Mutations in a minibinder designed against a P-II family nitrogen regulator

The target was a P-II family nitrogen regulator from Candidatus Epulonipiscium sp.

Target sequence: MTKGYVLFIILNHVKDVKRVMSILKKYGAQATMMDTLGAASLYEKQEAYDTMIAGRRQSLGQGKKYNKTIFTVLSTEEAVVKIMDEVEEYLGITPDSLGRGFLFTIPMYTFRGIQK

Starting binder: GESESEAELETPDHRLEAELEKDEDTGTYTAEVKIYKKRDGKLEPLDTFTVSAKSPEDLSIKAQERLAAESIVVALLALVALKIAIDLIQNSS

Predicted complex (target, then binder):
């Protein structure tokens, strides 16, 4: 029996974090943000052992690259759909465009945290 | 002394558990992550590992590197469990 949903929002660009968090707050969703290693981070680690031309240095001058991943736990499918629709619209995700991020949701049967 | 927390997450296909311990004398965080796949109503072990670090940020990085062999869904679910356990231990102090 489904007890809720975890919604993942994986952002290509840090600049989009503020608006996504604002959208989540609008729907009363409590959001957690974490840094996740992406394929770009593996590529930059490899490139750290190479000498690169100036043009490439501009894209690599940020140090380690992480994706920002936001997750939120939601109680209803309706909340998931509303939040996904608004976040996808903001990020430009459409049937014709990958946009600036990736979203998916997974139903949960249990979800528990215990401090001892 | 030690501080401890744990998190559990169950989905249709998996169960994720994270147990986190902080050694207050050394400042070291140690996390044990257990991942199970659900098959015919039974839990089958899929992966288990332990990581240690001096900061929650480094702990998360080590866990992510270890999870690189898993599917992205499993990796993200395990990281959710770990992040919850980290947040619990940090909010208690």
């Amino acid at each position: 029996m489904t007890k809720g949903y975890v919604l993942f929002i994986i952002l290509n660009h840090v600049k989009d974090v503020k608006r996504v968090m604002s959208i989540l707050k609008k729907y009363g969703a409590q959001a957690t943000m974490m840094d996740t290693l992406g394929a770009a981070s593996l590529y930059e680690k490899q490139e750290a052992y190479d000498t690169m031309i100036a043009g490439r240095r501009q894209s690599l001058g940020q140090g380690k690259k992480y994706n920002k991943t936001i997750f939120t736990v939601l109680s209803t499918e309706e909340a998931v759909v509303k939040i996904m629709d608004e976040v996808e619209e903001y990020l430009g995700i459409t049937p014709d465009s990958l946009g600036r991020g990736f979203l998916f949701t997974i139903p949960m049967y249990t979800f528990r945290g215990i401090q001892k | 002394g030690e501080s401890e927390s744990e998190a559990e997450l169950e989905t249709p296909d998996h169960r994720l558990e994270a147990e986190l311990e902080k050694d207050e004398d050394t400042g070291t965080y140690t996390a044990e992550v257990k991942i199970y796949k659900k098959r015919d109503g039974k839990l089958e072990p899929l992966d288990t590992f332990t990581v240690s670090a001096k900061s929650p940020e480094d702990l998360s990085i080590k866990a992510q590197e270890r999870l690189a062999a898993e599917s992205i869904v499993v990796a993200l679910l395990a990281l959710v469990a770990l992040k919850i356990a980290i947040d619990l231990i940090q909010n208690s102090s």

All structures and binding changes described here were computed, and none was observed in an experiment.

The first variant combined E6R and L9S, and the predicted verdict was a much poorer binder. Both positions lay in the binder's first strand. Arg6 kept the backbone hydrogen bond to target Ile114 but lost the glutamate's salt bridge to Lys116, while Ser9 touched only Phe111 where leucine had also reached Met108. Charge repulsion or lost hydrophobic contact could each have been responsible. The starting design remained the parent.

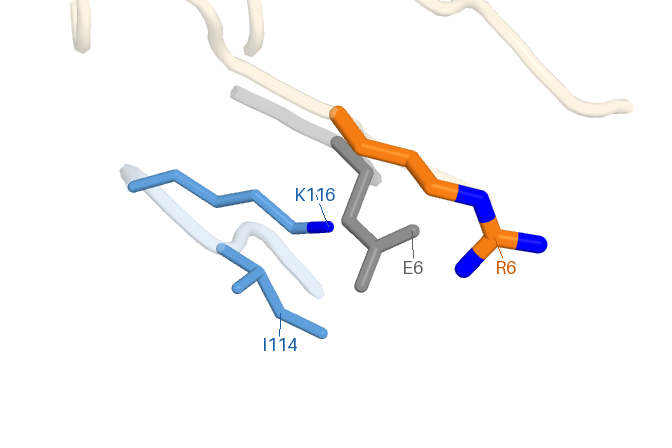
E6R beside target Ile114 and Lys116, with the old side chain in gray, the new one in orange and target residues in blue. Each close-up shows one of several predicted models, with close polar atoms joined by dashes; the text follows the consensus of the predictions, so the two can differ.

With I61R, the binder's modelled hold on the target was essentially unchanged. Ile61, in the first helix, had rested against target Tyr66, whereas the arginine found no lasting partner. That contact seemed dispensable, and the parent was retained.

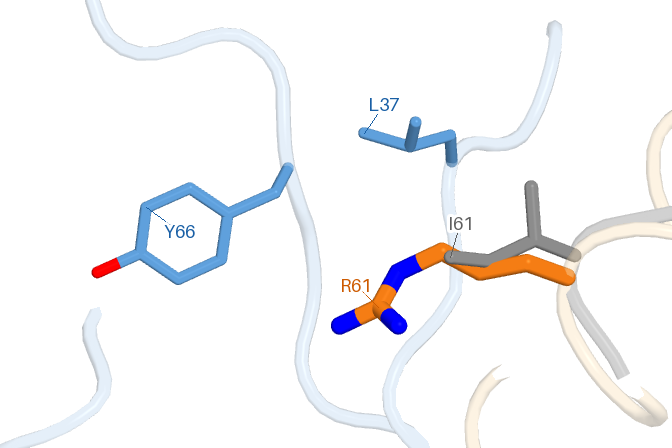
I61R with target Leu37 and Tyr66.

E10L with L76M was predicted to be neutral for binding. In the strand, Leu10 preserved the backbone pairing with target Tyr109 and Thr110 but gave up the other contacts with Thr110. In the second helix, Met76 kept the leucine's partners, target Phe8 and Phe104, and extended to Ile10 and Thr69. A flexible hydrophobic chain appeared acceptable there, though the two mutations might have offset each other. Neither was kept.

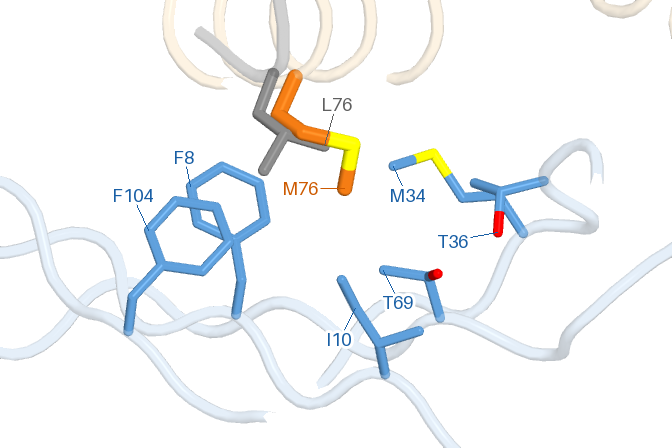
L76M among target Phe8, Ile10, Met34, Thr36, Thr69 and Phe104.

For Q64T, the computed verdict was an equivalent binder. Gln64, in the first helix, had hydrogen-bonded to the backbone of target Asp35 and Leu37 and lain against Thr36 and Leu37. The shorter threonine retained only the Thr36 contact. Those hydrogen bonds could apparently be lost at little net cost, and the parent stood.

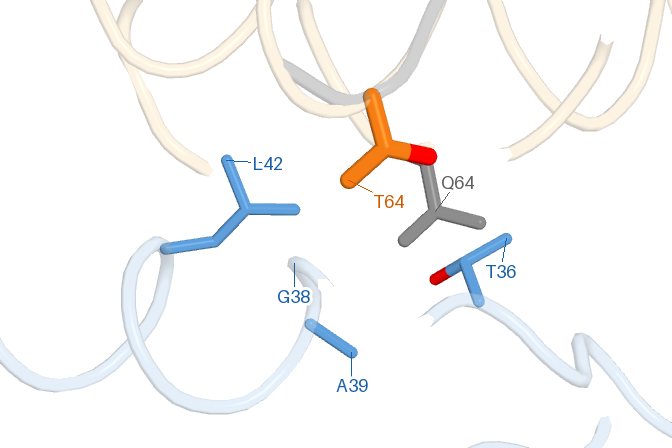
Q64T near target Thr36, Gly38, Ala39 and Leu42, with the old binder overlaid on the new pose.

In the variant carrying E8W and L76A, the predicted hold was far weaker. Trp8 maintained the strand's interactions with target Arg112 and added contact with Ile114. Ala76 still touched target Phe8 and Phe104, but its neighbor on the binder, Leu77, lost Phe8. A lone methyl group probably filled this aromatic patch poorly, although the tryptophan could not be excluded as a cause. Both were discarded.

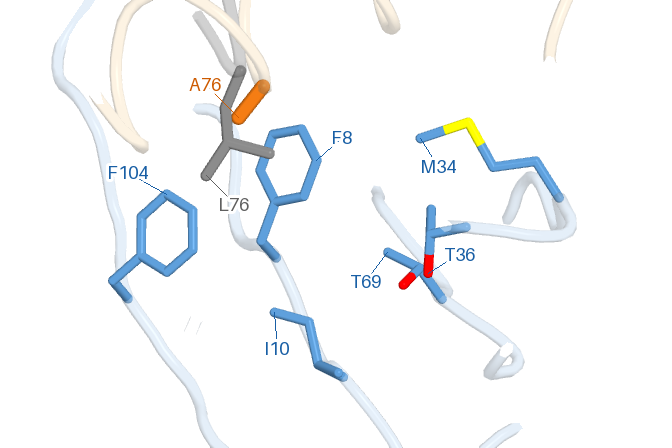
L76A among target Phe8, Ile10, Met34, Thr36, Thr69 and Phe104.

V73L with I89F was strongly unfavorable for predicted binding. Both sat in the second helix, where Val73 had only grazed target Phe104 and Ile106, and Ile89 had grazed Gln115. Leu73 settled against Ile106 while the binder's Leu77 lost that same partner, and Phe89 made no persistent contact. These modest shifts did not explain so large a drop. The parent stayed.

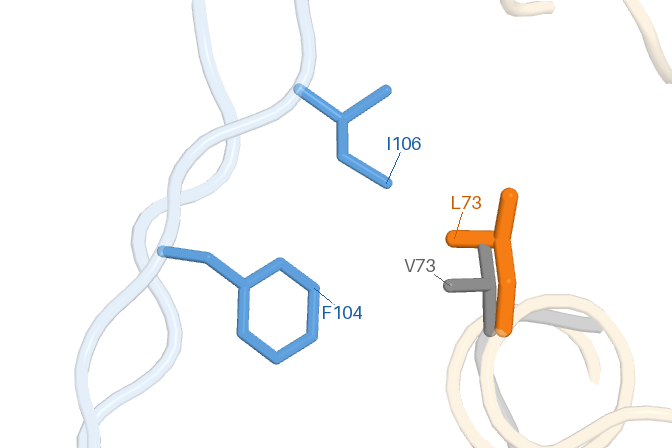
V73L beside target Phe104 and Ile106, with the old binder overlaid on the new pose.

For E10I with Q64H, the prediction was a severely impaired binder. In the parent, Glu10 had paired with target Tyr109 and Thr110, and Gln64 had bonded to the backbone of Asp35 and Leu37. The variant could not be placed reliably on the target, so its contacts offered no explanation, and it was dropped.

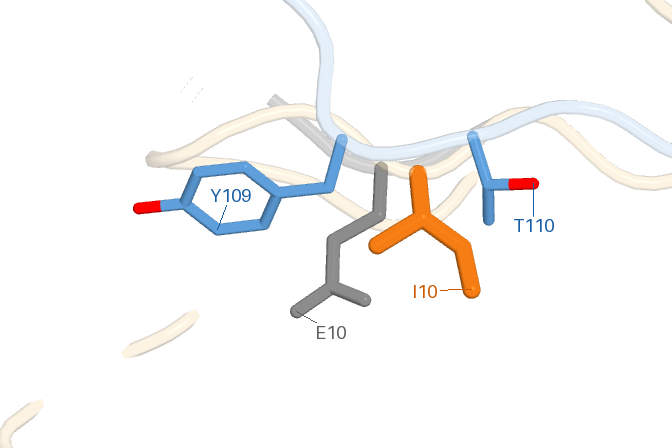
E10I with target Tyr109 and Thr110.

With E4K and L76E, the modelled hold was much weaker. Lys4, near the start of the strand, kept the backbone hydrogen bond to target Lys116 but no longer lay against it, and brought like charges near each other. Glu76 stayed beside target Phe8 and Phe104, where a partly buried carboxylate would shed water with little compensation. Either change could have hurt, and neither was retained.

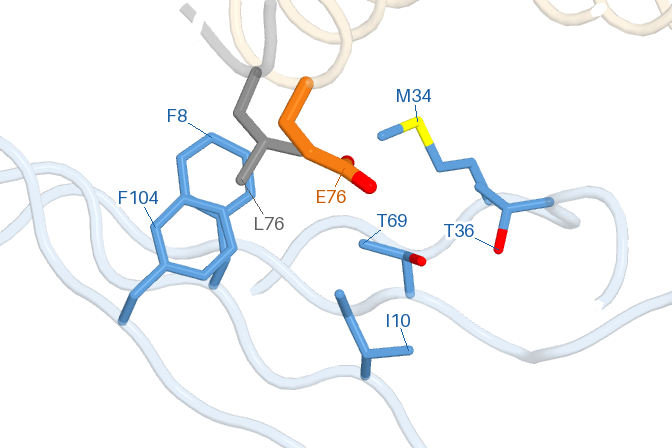
L76E among target Phe8, Ile10, Met34, Thr36, Thr69 and Phe104.

I72Y with I84T was predicted to be favorable for binding. In the second helix, Ile72 had lacked a regular partner, whereas the larger tyrosine reached target Phe104. Thr84 gave up the isoleucine's contact with target Phe71 but kept Phe111, which the binder's Val80 now also touched. In the strand, Glu10 lost some contact with target Thr110. The new aromatic contact was a plausible source of the gain, but neither mutation was tested alone. This variant became the parent.

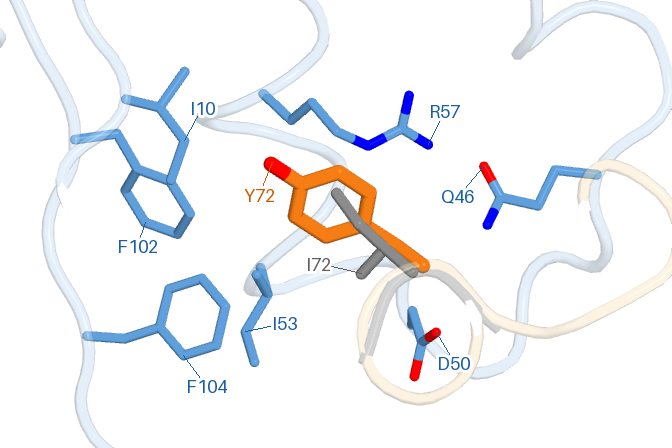
I72Y with target Ile10, Gln46, Asp50, Ile53, Arg57, Phe102 and Phe104, the old binder overlaid on the new pose.

For E70D, the computed verdict was a binder on a par with the new parent. Glu70, in the loop before the second helix, had made no sustained contact, while Asp70 formed a hydrogen bond involving backbone with target Tyr43. The binder's Tyr72 exchanged target Phe104 for Ala39 and Leu42, its Gln64 gained Leu42, and its Leu77 lost Ile106. Gains and losses seemed to balance, and Glu70 was kept.

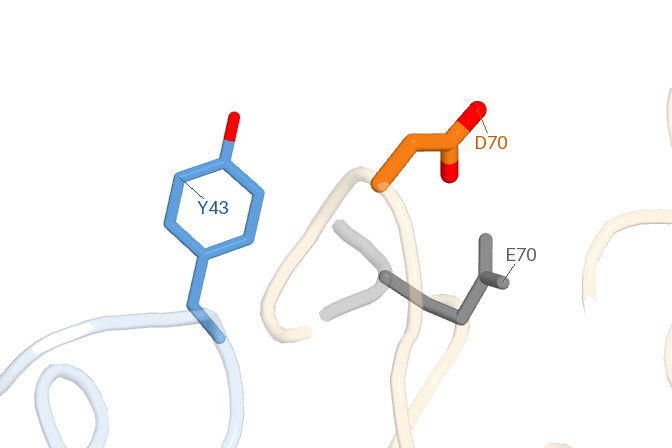
E70D beside target Tyr43.

In the E4K and K83L variant, the predicted hold was far weaker. This time Lys4 retained both its backbone bond and its packing with target Lys116. Leu83, in the second helix, kept the lysine's partners, target Thr32 and Phe71, and added Met34, while the binder's Gln64 lost its packing against Leu37. The contacts gave little reason for such a decline. Both mutations removed or reversed a charge, which may have mattered. The parent was unchanged.

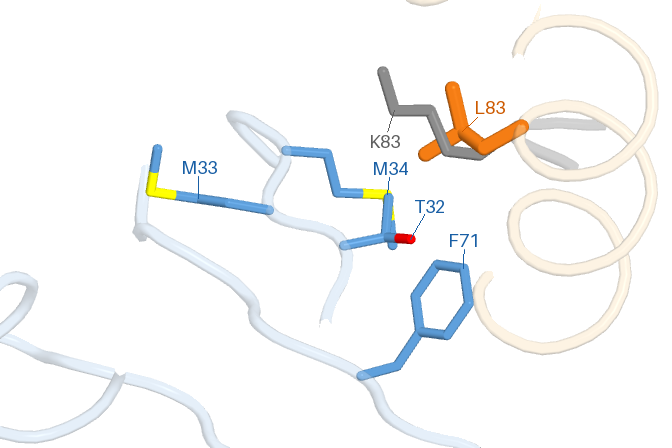
K83L with target Thr32, Met33, Met34 and Phe71.

E10L alone was neutral for computed binding. Like the glutamate, leucine paired through its backbone with target Tyr109 and Thr110 and leaned on Tyr109. Nearby, the binder's Leu9 gained target Val6 and its Glu8 lost packing against Arg112. Position 10 seemed to have no particular need for an acidic side chain. The mutation was not carried forward.

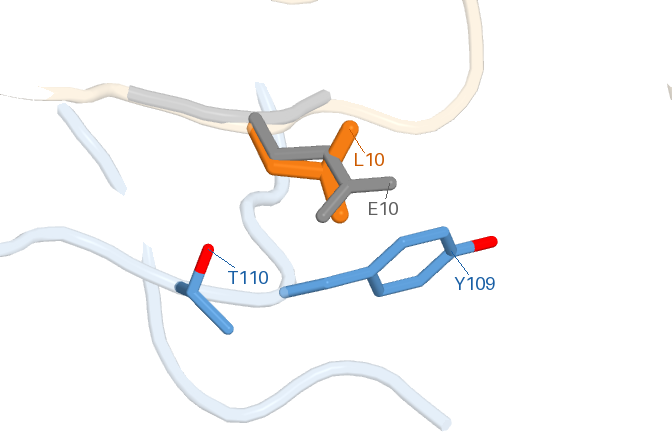
E10L beside target Tyr109 and Thr110.

For E4L with A7W, the predicted verdict was a badly impaired binder. Leu4 preserved the interactions with target Lys116. Further along the strand, Ala7 had only brushed target Arg112 and Gly113, whereas tryptophan pressed against both and against Phe111. The binder's Leu88 shifted from Gly113 and Ile114 to Gln115, and its Tyr72 lost Phe104. The indole may have crowded the helix out of place, although losing Glu4 could also have contributed. Both mutations were set aside.

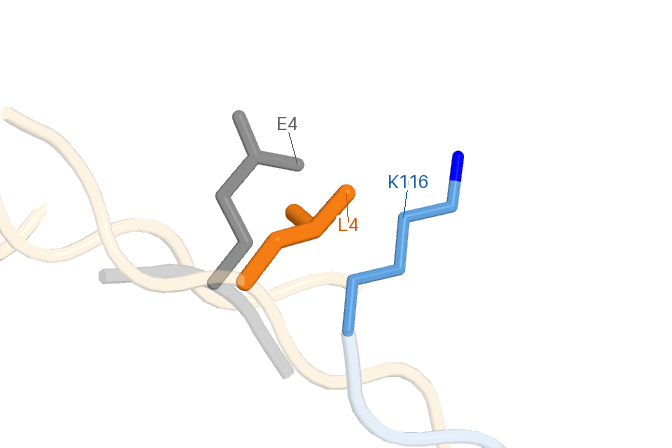
E4L beside target Lys116.

With S92A, the modelled hold was about the same. Ser92, in the binder's C-terminal tail, had hydrogen-bonded to target Gln115, and alanine simply rested against that residue. A peripheral hydrogen bond competes with water and was probably worth little here. Serine stayed in the parent.

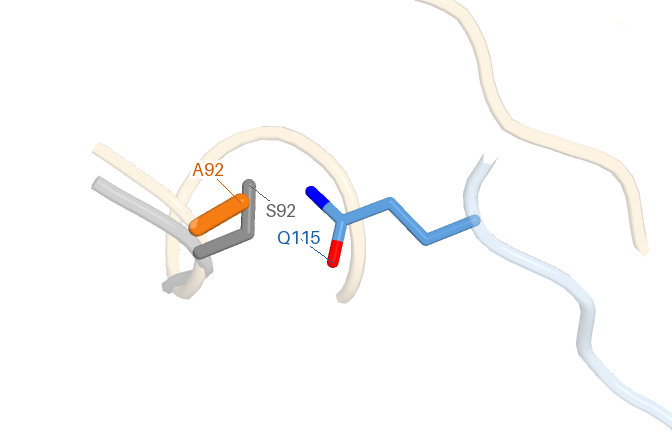
S92A beside target Gln115.

E4L with L76F was predicted to be highly unfavorable for binding. Leu4 still touched target Lys116 but lost its backbone hydrogen bond. Phe76 added target Ile10, Met34, Thr36 and Thr69 to the leucine's Phe8 and Phe104. The rigid ring may have overfilled the site, or the end of the strand may have loosened. Every variant lacking Glu4 had fared badly, but each carried a second mutation. The parent was kept.

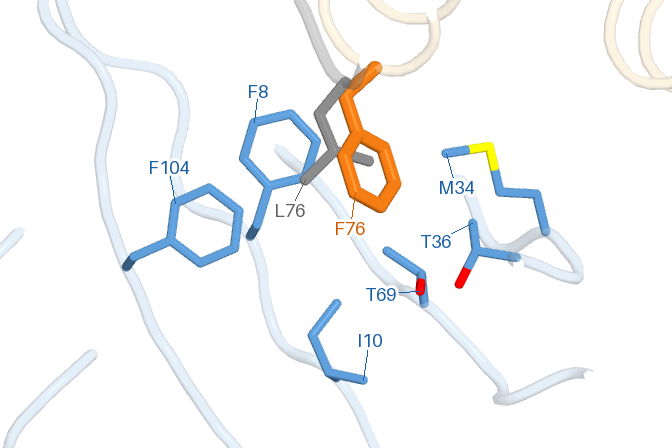
L76F among target Phe8, Ile10, Met34, Thr36, Thr69 and Phe104.

For E6S, the computed verdict was an equivalent binder. Serine maintained the strand's backbone bond to target Ile114 while giving up both the salt bridge and the packing with Lys116. The salt bridge therefore looked expendable, which suggested that the earlier E6R and L9S variant had suffered from the added positive charge, the loss of Leu9, or both. Glu6 remained.

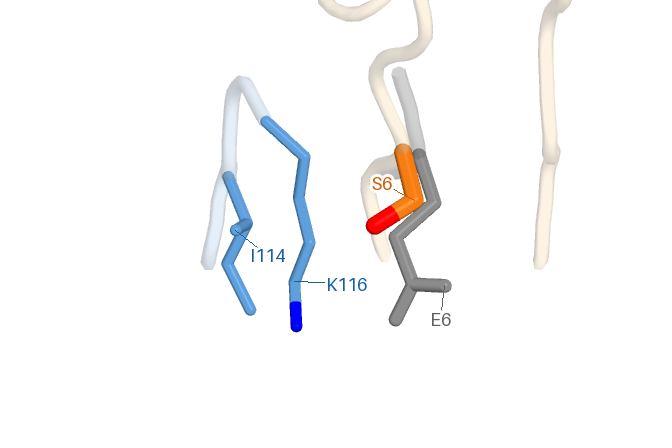
E6S with target Ile114 and Lys116.

In the L76T variant, the predicted hold was much weaker. Threonine still touched target Phe8 and Phe104, and the binder's Lys83 gained Met34, so no partner had been lost. Threonine, however, is smaller and more polar than leucine, and its branching suits a helix less well. With no second mutation to share the blame, this pointed to a need for a well-fitted hydrophobe at position 76, as the alanine and glutamate variants had suggested. Leucine was retained.

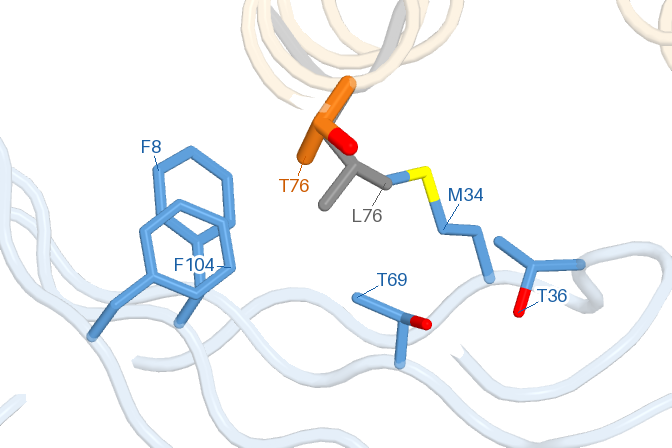
L76T among target Phe8, Met34, Thr36, Thr69 and Phe104.

Q64N was favorable for predicted binding. Asparagine kept the hydrogen bonds to the backbone of target Asp35 and Leu37, stayed against Thr36 and Leu37, and picked up Tyr66, which the binder's Ile61 released. The binder's Tyr72 moved from target Phe104 to Gly38, Ala39 and Leu42. The shorter amide may have allowed a closer fit while preserving the bonds that threonine had lost. The mutation was carried forward.

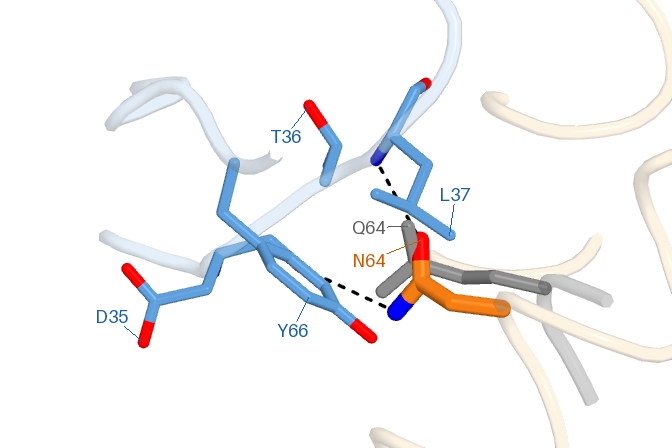
Q64N with target Asp35, Thr36, Leu37 and Tyr66.

The best design thus carried Q64N, I72Y and I84T. Its interface was modelled with confidence, and it was predicted to bind far better than the starting design.

Final binder: GESESEAELETPDHRLEAELEKDEDTGTYTAEVKIYKKRDGKLEPLDTFTVSAKSPEDLSIKANERLAAESYVVALLALVALKTAIDLIQNSS

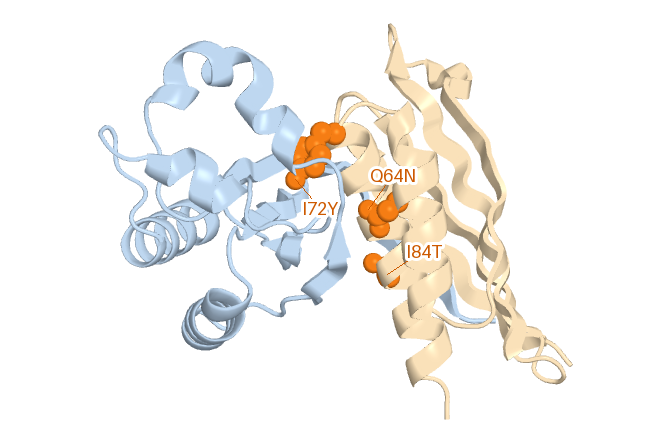
The whole final complex, with the target in pale blue, the binder in pale orange and the side chains that differ from the start as orange spheres.

Overall, the predictions favored a binder strand paired through positions 4, 6, 8 and 10 with the target's backbone from Tyr109 to Lys116. Side chains at 6 and 10 had some latitude, tolerating serine and leucine respectively. Keeping Glu4, a small residue at 7 and Leu9 against target Met108 and Phe111 looked prudent, though none was tested alone.

In the second helix, the predictions favored hydrophobic side chains at 73, 76, 77, 79 and 80, covering target Phe8, Met34, Phe71, Phe104, Ile106 and Phe111, with Lys83 and Leu88 extending the contact. The clearest requirement was at 76, where leucine served well and methionine appeared tolerable. Threonine there was to be avoided, and alanine, glutamate and phenylalanine were suspect. Tyr72 and Thr84 were favored as a pair, and in the first helix the short amide of Asn64 best suited the target backbone at Asp35 and Leu37. Extra bulk or positive charge along the strand occurred in several much poorer variants, and touching more target residues did not by itself improve predicted binding.